The target was a DUF4157 domain-containing protein.

Target sequence: MTPEQFQTLYPHLIGWIHQTLQAHSNEVRIVSSLGFPRLSQYFSGNLLSSTKVAVVERVPMPPLSSLGLSQFAEFENGDYDGITYLDTFFVKRRSASSERLHFHELVHVVQWRLLGPERFLATYADGLEKHGYRQSPLEAMAYTAEEVFCQSNENFNAEKLVADELDRMSGGV

Starting minibinder: IRHEDDDKHPYDVMLRRVRRRARPELERIAREQGKSLSRIGYDFGELFFEAVYAEGGDLEAADRLLRSQDYPELLARR

Predicted complex (target, then binder):
Amino acid sequence: MTPEQFQTLYPHLIGWIHQTLQAHSNEVRIVSSLGFPRLSQYFSGNLLSSTKVAVVERVPMPPLSSLGLSQFAEFENGDYDGITYLDTFFVKRRSASSERLHFHELVHVVQWRLLGPERFLATYADGLEKHGYRQSPLEAMAYTAEEVFCQSNENFNAEKLVADELDRMSGGV
Amino acid sequence: IRHEDDDKHPYDVMLRRVRRRARPELERIAREQGKSLSRIGYDFGELFFEAVYAEGGDLEAADRLLRSQDYPELLARR
Repeated sequence: MTPEQFQTLYPHLIGWIHQTLQAHSNEVRIVSSLGFPRLSQYFSGNLLSSTKVAVVERVPMPPLSSLGLSQFAEFENGDYDGITYLDTFFVKRRSASSERLHFHELVHVVQWRLLGPERFLATYADGLEKHGYRQSPLEAMAYTAEEVFCQSNENFNAEKLVADELDRMSGGV
Repeated sequence: IRHEDDDKHPYDVMLRRVRRRARPELERIAREQGKSLSRIGYDFGELFFEAVYAEGGDLEAADRLLRSQDYPELLARR
């Protein structure tokens, strides 16, 4: 997708996101209220108290095919455990107790916050097209950090890790 | 976005195996470089995914590539 195509699509994507978040605004809970034992050792109280989670039967996906992006139809039709839009993420009910899932999506919340919505969506789309889902830069970062979270009880500043890695991506090329 | 069944995804399964095998070396590297094990562990995960990309998604080839490299030296440069 060219930068010009992305600029044409961006207003529709962000509009859909805001409408979706508004539609679920009465069913969210603040992440810090969920009682997960480790997350506060990795993310600031400010982030955890400002991030919202909605538990759903199927996470909402943007209507990419209707927006002329039928090449993403398989991605659009996937049944994912979680998805993050801005400061809110959706989790599938059967996965609502998964701390590692919440950690993964919180990495995306930090990415959304630091990049802003336009750069996040552009970076995500570019990564998905060039590298595929698991090797796209934003997802590789989230999965790599999640694996460290799962393999060790040693805490780390996840917000700083994400900030440093995003700076490396922009500064390295 | 997190994919369904990602804890059983072949990339995750292989990364856990490779990291577990390398853990004593990663601990040594962290001590020698004055870095946290978490920092070194993250950088090792990046080397793994770079190897997977270099081998076109072939996980066994990526494992062989990592084992053939001086990754302690590569991690020291990060």

All structures and binding outcomes here were predicted by a computer model, not measured.

## Round 1: positions 12 and 19

The binder received tryptophan in place of Asp12, which had a salt bridge to target Arg134, and histidine in place of Arg19, which grazed target Gln151. The predicted effect was neutral, and the start remained the working design. Trp12 lay against target Tyr143, Glu146 and Glu147, and His19 against Glu147 and Gln151. Lost polar contacts may have offset these gains.

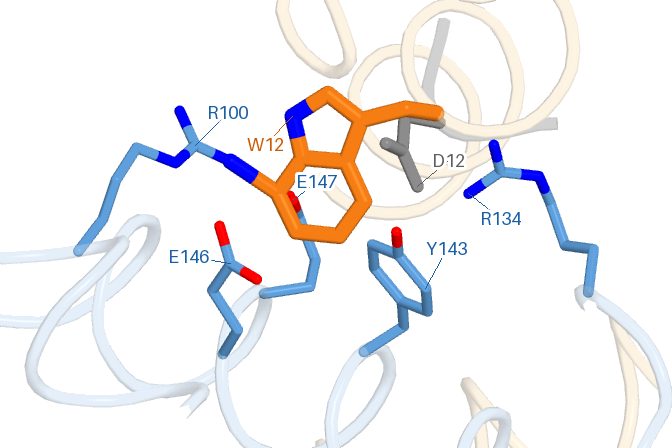
Tryptophan (orange) in place of binder Asp12 (gray), with target Arg134, Tyr143, Glu146 and Glu147 in blue. Dashes in these pictures mark polar contacts in a single prediction; only those that persist from model to model count as bonds in the text.

## Round 2: position 42

Phenylalanine went in place of binder Tyr42, which rested on target Thr144, Ala145, Leu161 and Glu165. The variant scored level with the working design and was set aside. The ring kept those neighbours and added target Met141, suggesting that the hydroxyl mattered little in this setting.

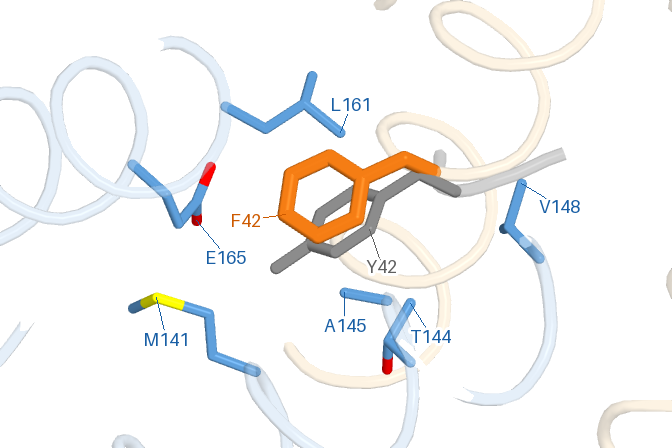
Phenylalanine in place of binder Tyr42, with target Met141, Thr144, Ala145 and Leu161.

## Round 3: position 38

Lysine was tried in place of binder Ser38, which hydrogen-bonded to target Glu154 and touched Phe156. The predicted effect was negative, so serine stayed. The model could not place this variant reliably; possibly the long lysine did not fit where serine had bonded at close range.

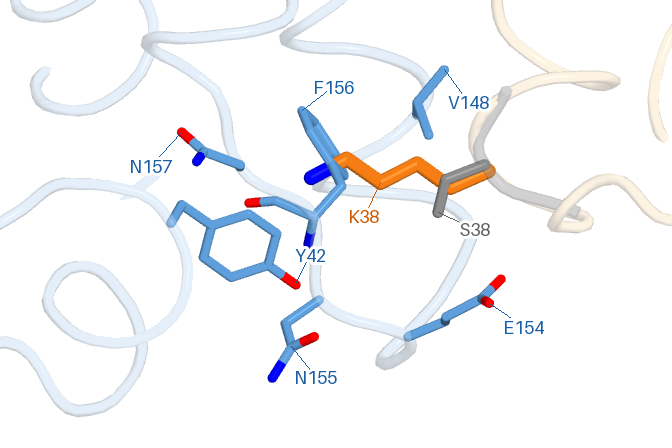
Lysine in place of binder Ser38, overlaid on the earlier pose, with target Glu154 and Phe156.

## Round 4: position 46

The binder took methionine in place of Glu46, which paired with target Arg168 but sat near the similarly charged Glu165. It scored far above the working design and replaced it. Met46 lay across target Ala140, Met141, Thr144 and Glu165, probably relieving repulsion while covering a largely nonpolar patch.

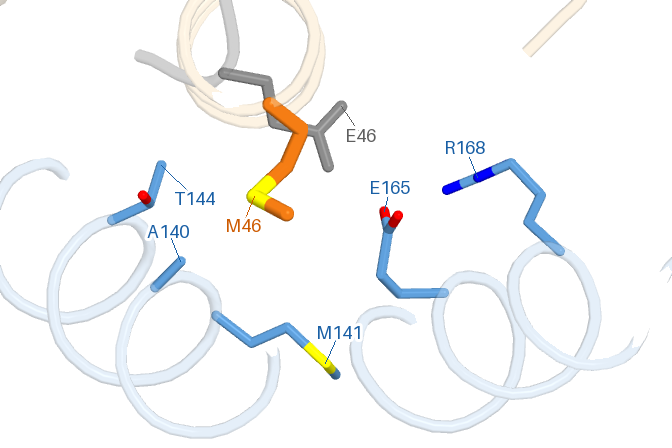
Methionine in place of binder Glu46, with target Ala140, Met141, Thr144, Glu165 and Arg168.

## Round 5: position 42

Phenylalanine again went in place of binder Tyr42, which now hydrogen-bonded to target Glu165 besides making its earlier contacts. By the model, this variant was more likely to bind, and it was carried forward. Phe42 reached target Met141, as in round 2. With Met46 one helical turn away, the surroundings may have better suited a wholly nonpolar ring.

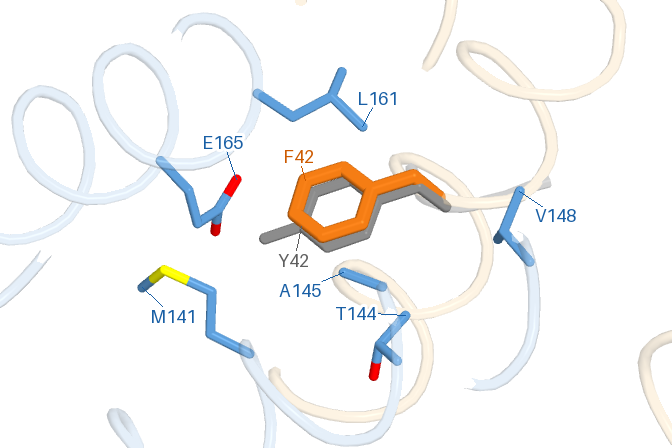
Phenylalanine in place of binder Tyr42, with target Met141, Leu161 and Glu165.

## Round 6: position 42

Leucine was put in place of binder Phe42, whose ring touched target Met141, Thr144, Ala145, Leu161 and Glu165. It scored below the working design and was dropped. Leu42 kept target Leu161 but traded the rest for Val148 and Phe156, apparently unable to span the same surface.

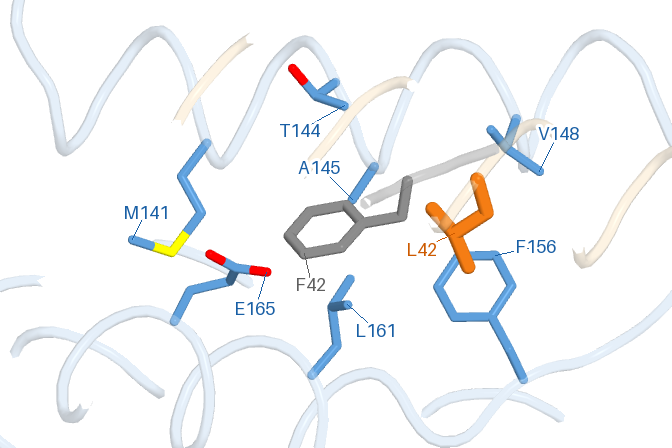
Leucine in place of binder Phe42, with target Met141, Val148, Phe156 and Leu161.

## Round 7: positions 15 and 39

Phenylalanine went in place of both Leu15 and Arg39 of the binder. Leu15 had skimmed target Thr144, while Arg39 touched target Leu161 and paired with Asp164, near the positive Lys160 and Arg168. The predicted effect was negative, and neither was kept. Phe15 scarcely reached target Glu147; Phe39 met target Phe156 and Leu161. The lost salt bridge may have mattered, but the substitutions were not tested separately.

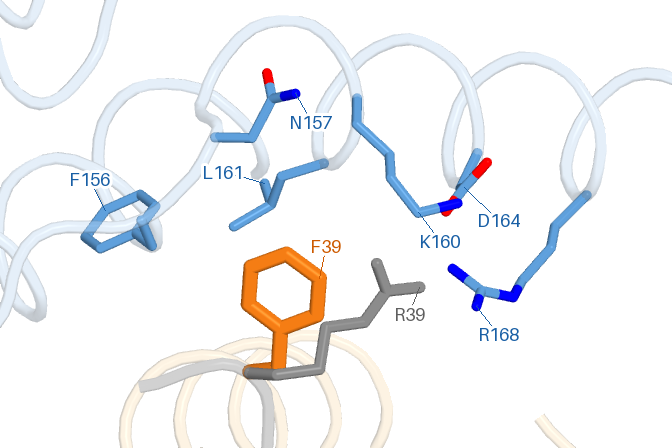
Phenylalanine in place of binder Arg39, with target Phe156, Leu161 and Asp164.

## Round 8: positions 12 and 39

The binder received isoleucine in place of Asp12 and glutamate in place of Arg39, the salt-bridge partners of target Arg134 and Asp164 respectively. The pair scored above the working design and was adopted. Ile12 leaned on target Tyr143, Glu39 on target Leu161, and binder Asp6 took over the bridge to Arg134. A negative charge plausibly suited the nearby target Lys160 and Arg168, though neither substitution could be credited alone.

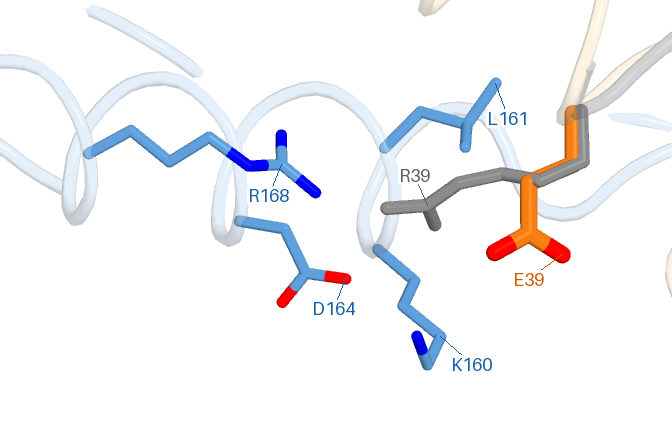
Glutamate in place of binder Arg39, with target Lys160, Leu161, Asp164 and Arg168.

## Round 9: positions 15 and 46

This round put phenylalanine in place of binder Leu15, which grazed target Thr144 and Glu147, and glutamate in place of binder Met46, which covered target Met141, Thr144 and Glu165. The model rated the variant far less likely to bind, and it was discarded. Phe15 settled against Thr144 and Glu147, while Glu46 retained only the like-charged Glu165. Given round 4, losing methionine was the likelier cause.

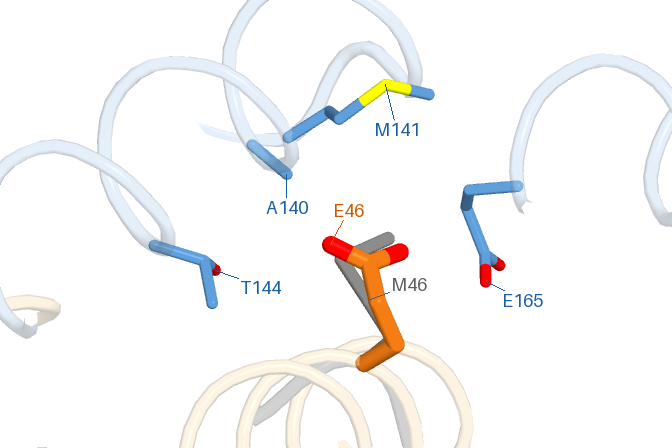
Glutamate in place of binder Met46, with target Met141, Thr144 and Glu165.

## Round 10: position 50

Lysine went in place of binder Glu50, which lay near the negative charge of target Glu165. Predicted binding was essentially unchanged, so glutamate stayed. Lys50 formed a salt bridge with Glu165, but such pairs often gain little when water competes for the charges.

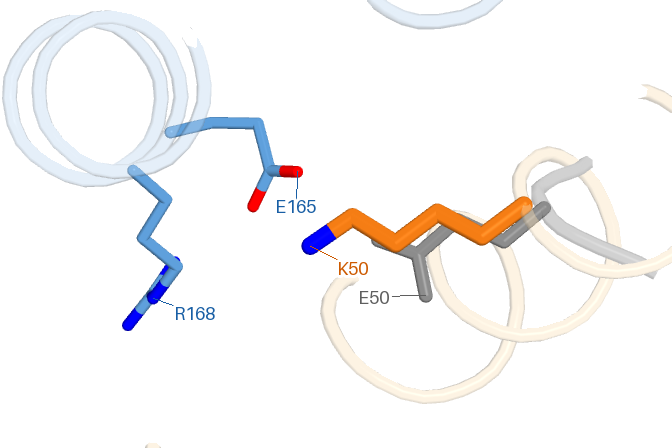
Lysine in place of binder Glu50, with target Glu165 and Arg168.

## Round 11: positions 2 and 15

Glutamate was tried in place of both Arg2 and Leu15 of the binder. Arg2 had backbone hydrogen bonds to target Asp81, Gly82 and Glu105, contacts with Leu101, His104 and Tyr143, and a salt bridge to Glu146; Leu15 only brushed target Thr144 and Glu147. The variant scored below the working design and was dropped. Glu2 made just a backbone hydrogen bond to target Tyr133, and Glu15 grazed Thr144. Losing the arginine's network probably mattered more, although this was not isolated.

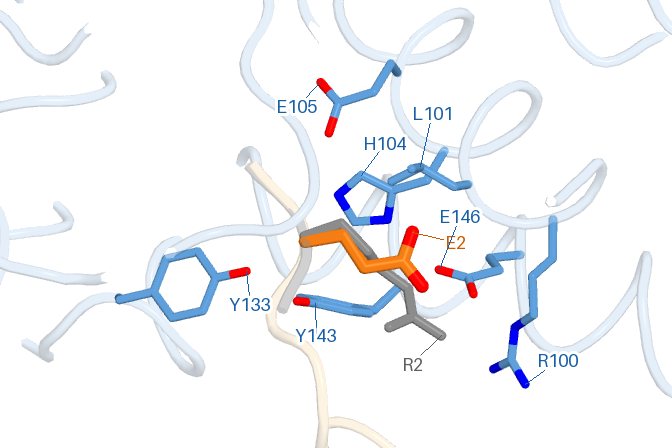
Glutamate in place of binder Arg2, with target Glu105, Tyr133, Tyr143 and Glu146.

## Round 12: positions 47 and 49

The binder took alanine in place of Leu47, which had no lasting target contact, and leucine in place of Phe49, which rested on target Ser136, Pro137 and Ala140. The predicted effect was positive, and both entered the working design. Ala47 stayed off the interface, Leu49 met target Gln135 and Ala140, and binder Tyr53 gained a hydrogen bond to the Gln135 backbone. The smaller side chains may have let the helix settle better; either could have been responsible.

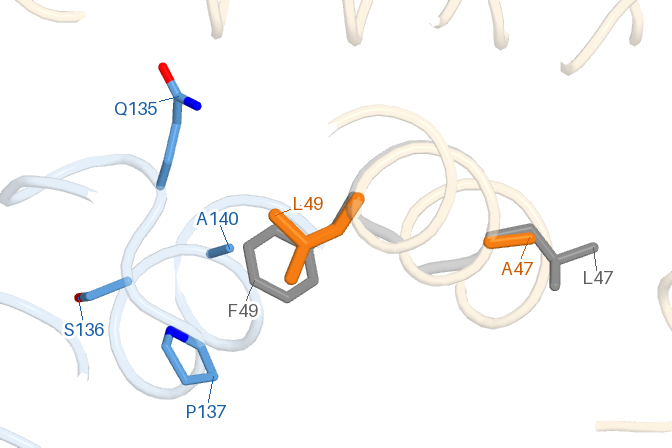
Leucine in place of binder Phe49 and alanine in place of Leu47, with target Gln135, Ser136, Pro137 and Ala140.

## Round 13: position 12

Threonine went in place of binder Ile12, which touched target Tyr143. The variant was about as likely to bind, by the model, and isoleucine was retained. Thr12 hydrogen-bonded to target Arg134 instead, apparently an even trade.

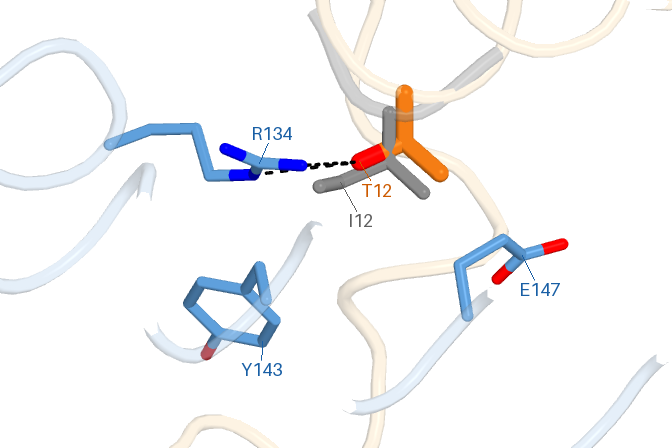
Threonine in place of binder Ile12, with target Arg134, Tyr143 and Glu147.

## Round 14: position 37

Isoleucine was put in place of binder Leu37, which only skimmed target Glu154. The predicted effect was negligible, and leucine stayed. Ile37 made the same marginal contact, so its different branching presumably mattered little.

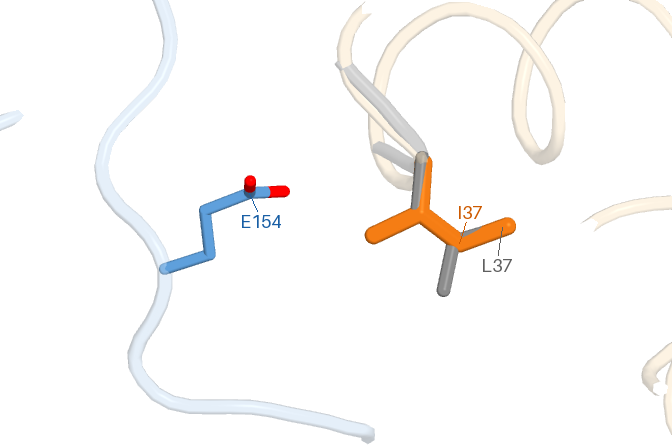
Isoleucine in place of binder Leu37, with target Glu154.

## Round 15: positions 39 and 53

Arginine went in place of binder Glu39, which touched target Leu161, and of binder Tyr53, which met target His131 and bonded to the Gln135 backbone. The pair scored below the working design and was not kept. Arg39 regained target Asp164 but again approached the positive Lys160 and Arg168, while Arg53 kept His131 and lost the hydrogen bond. Either change could explain the decline.

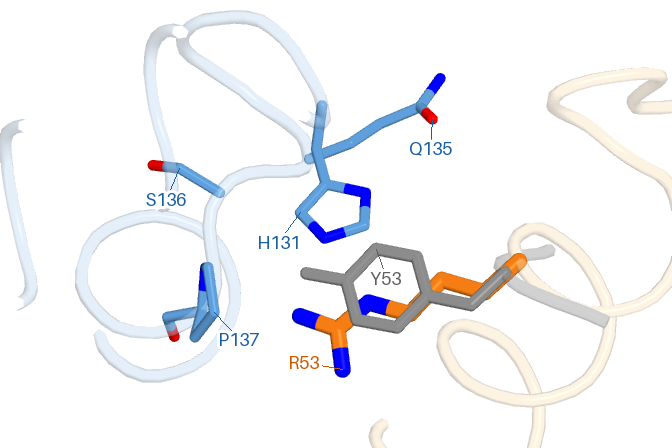
Arginine in place of binder Tyr53, with target His131 and Gln135.

## Round 16: positions 42 and 78

The binder received lysine in place of Phe42, which covered the target patch around Met141 and Leu161, and leucine in place of Arg78, which paired with target Glu165 and touched Arg168. The predicted effect was strongly negative, and the working design stood. Lys42 touched only target Phe156, and Leu78 hardly reached Arg168. Losing the ring probably hurt, as in round 6, though the lost salt bridge may have contributed.

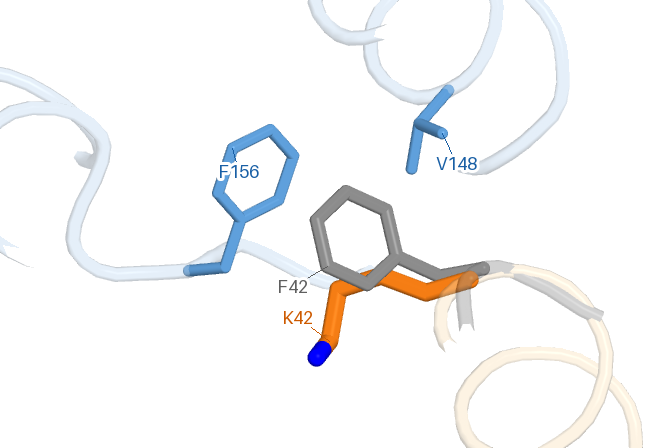
Lysine in place of binder Phe42, with the earlier binder overlaid on the new pose beside target Val148 and Phe156.

## What the predictions favored

The best design came from round 12 and scored far above the start, with a confidently predicted interface. Its substitutions left it with Ile12, Glu39, Phe42, Met46, Ala47 and Leu49.

Final sequence: IRHEDDDKHPYIVMLRRVRRRARPELERIAREQGKSLSEIGFDFGMAFLEAVYAEGGDLEAADRLLRSQDYPELLARR

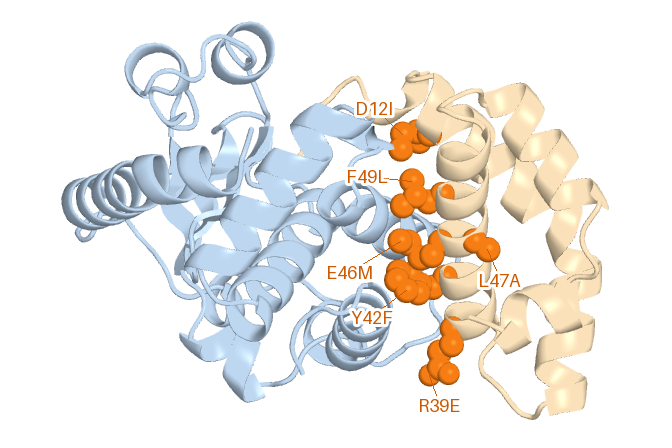
The final complex, with the target pale blue, the binder pale orange and side chains that differ from the start as orange spheres.

The predictions favored a binder that engaged two regions. At its N-terminus, Ile1 and Arg2 combined side-chain packing with backbone hydrogen bonds, the arginine's charge matching target Glu146. On its second helix, methionine at 46 and, alongside it, phenylalanine at 42 covered the largely nonpolar surface around target Met141 and Thr144, while a small hydrogen-bonding serine at 38 suited target Glu154.

Support for binder Glu39, Ala47, Leu49 and Tyr53 came only from paired substitutions, and positions 12, 37 and 50 tolerated the alternatives tried. The model disfavored glutamate at 46, leucine at 42 and lysine at 38, as well as the paired variants that put lysine at 42 or reversed the charge at 2.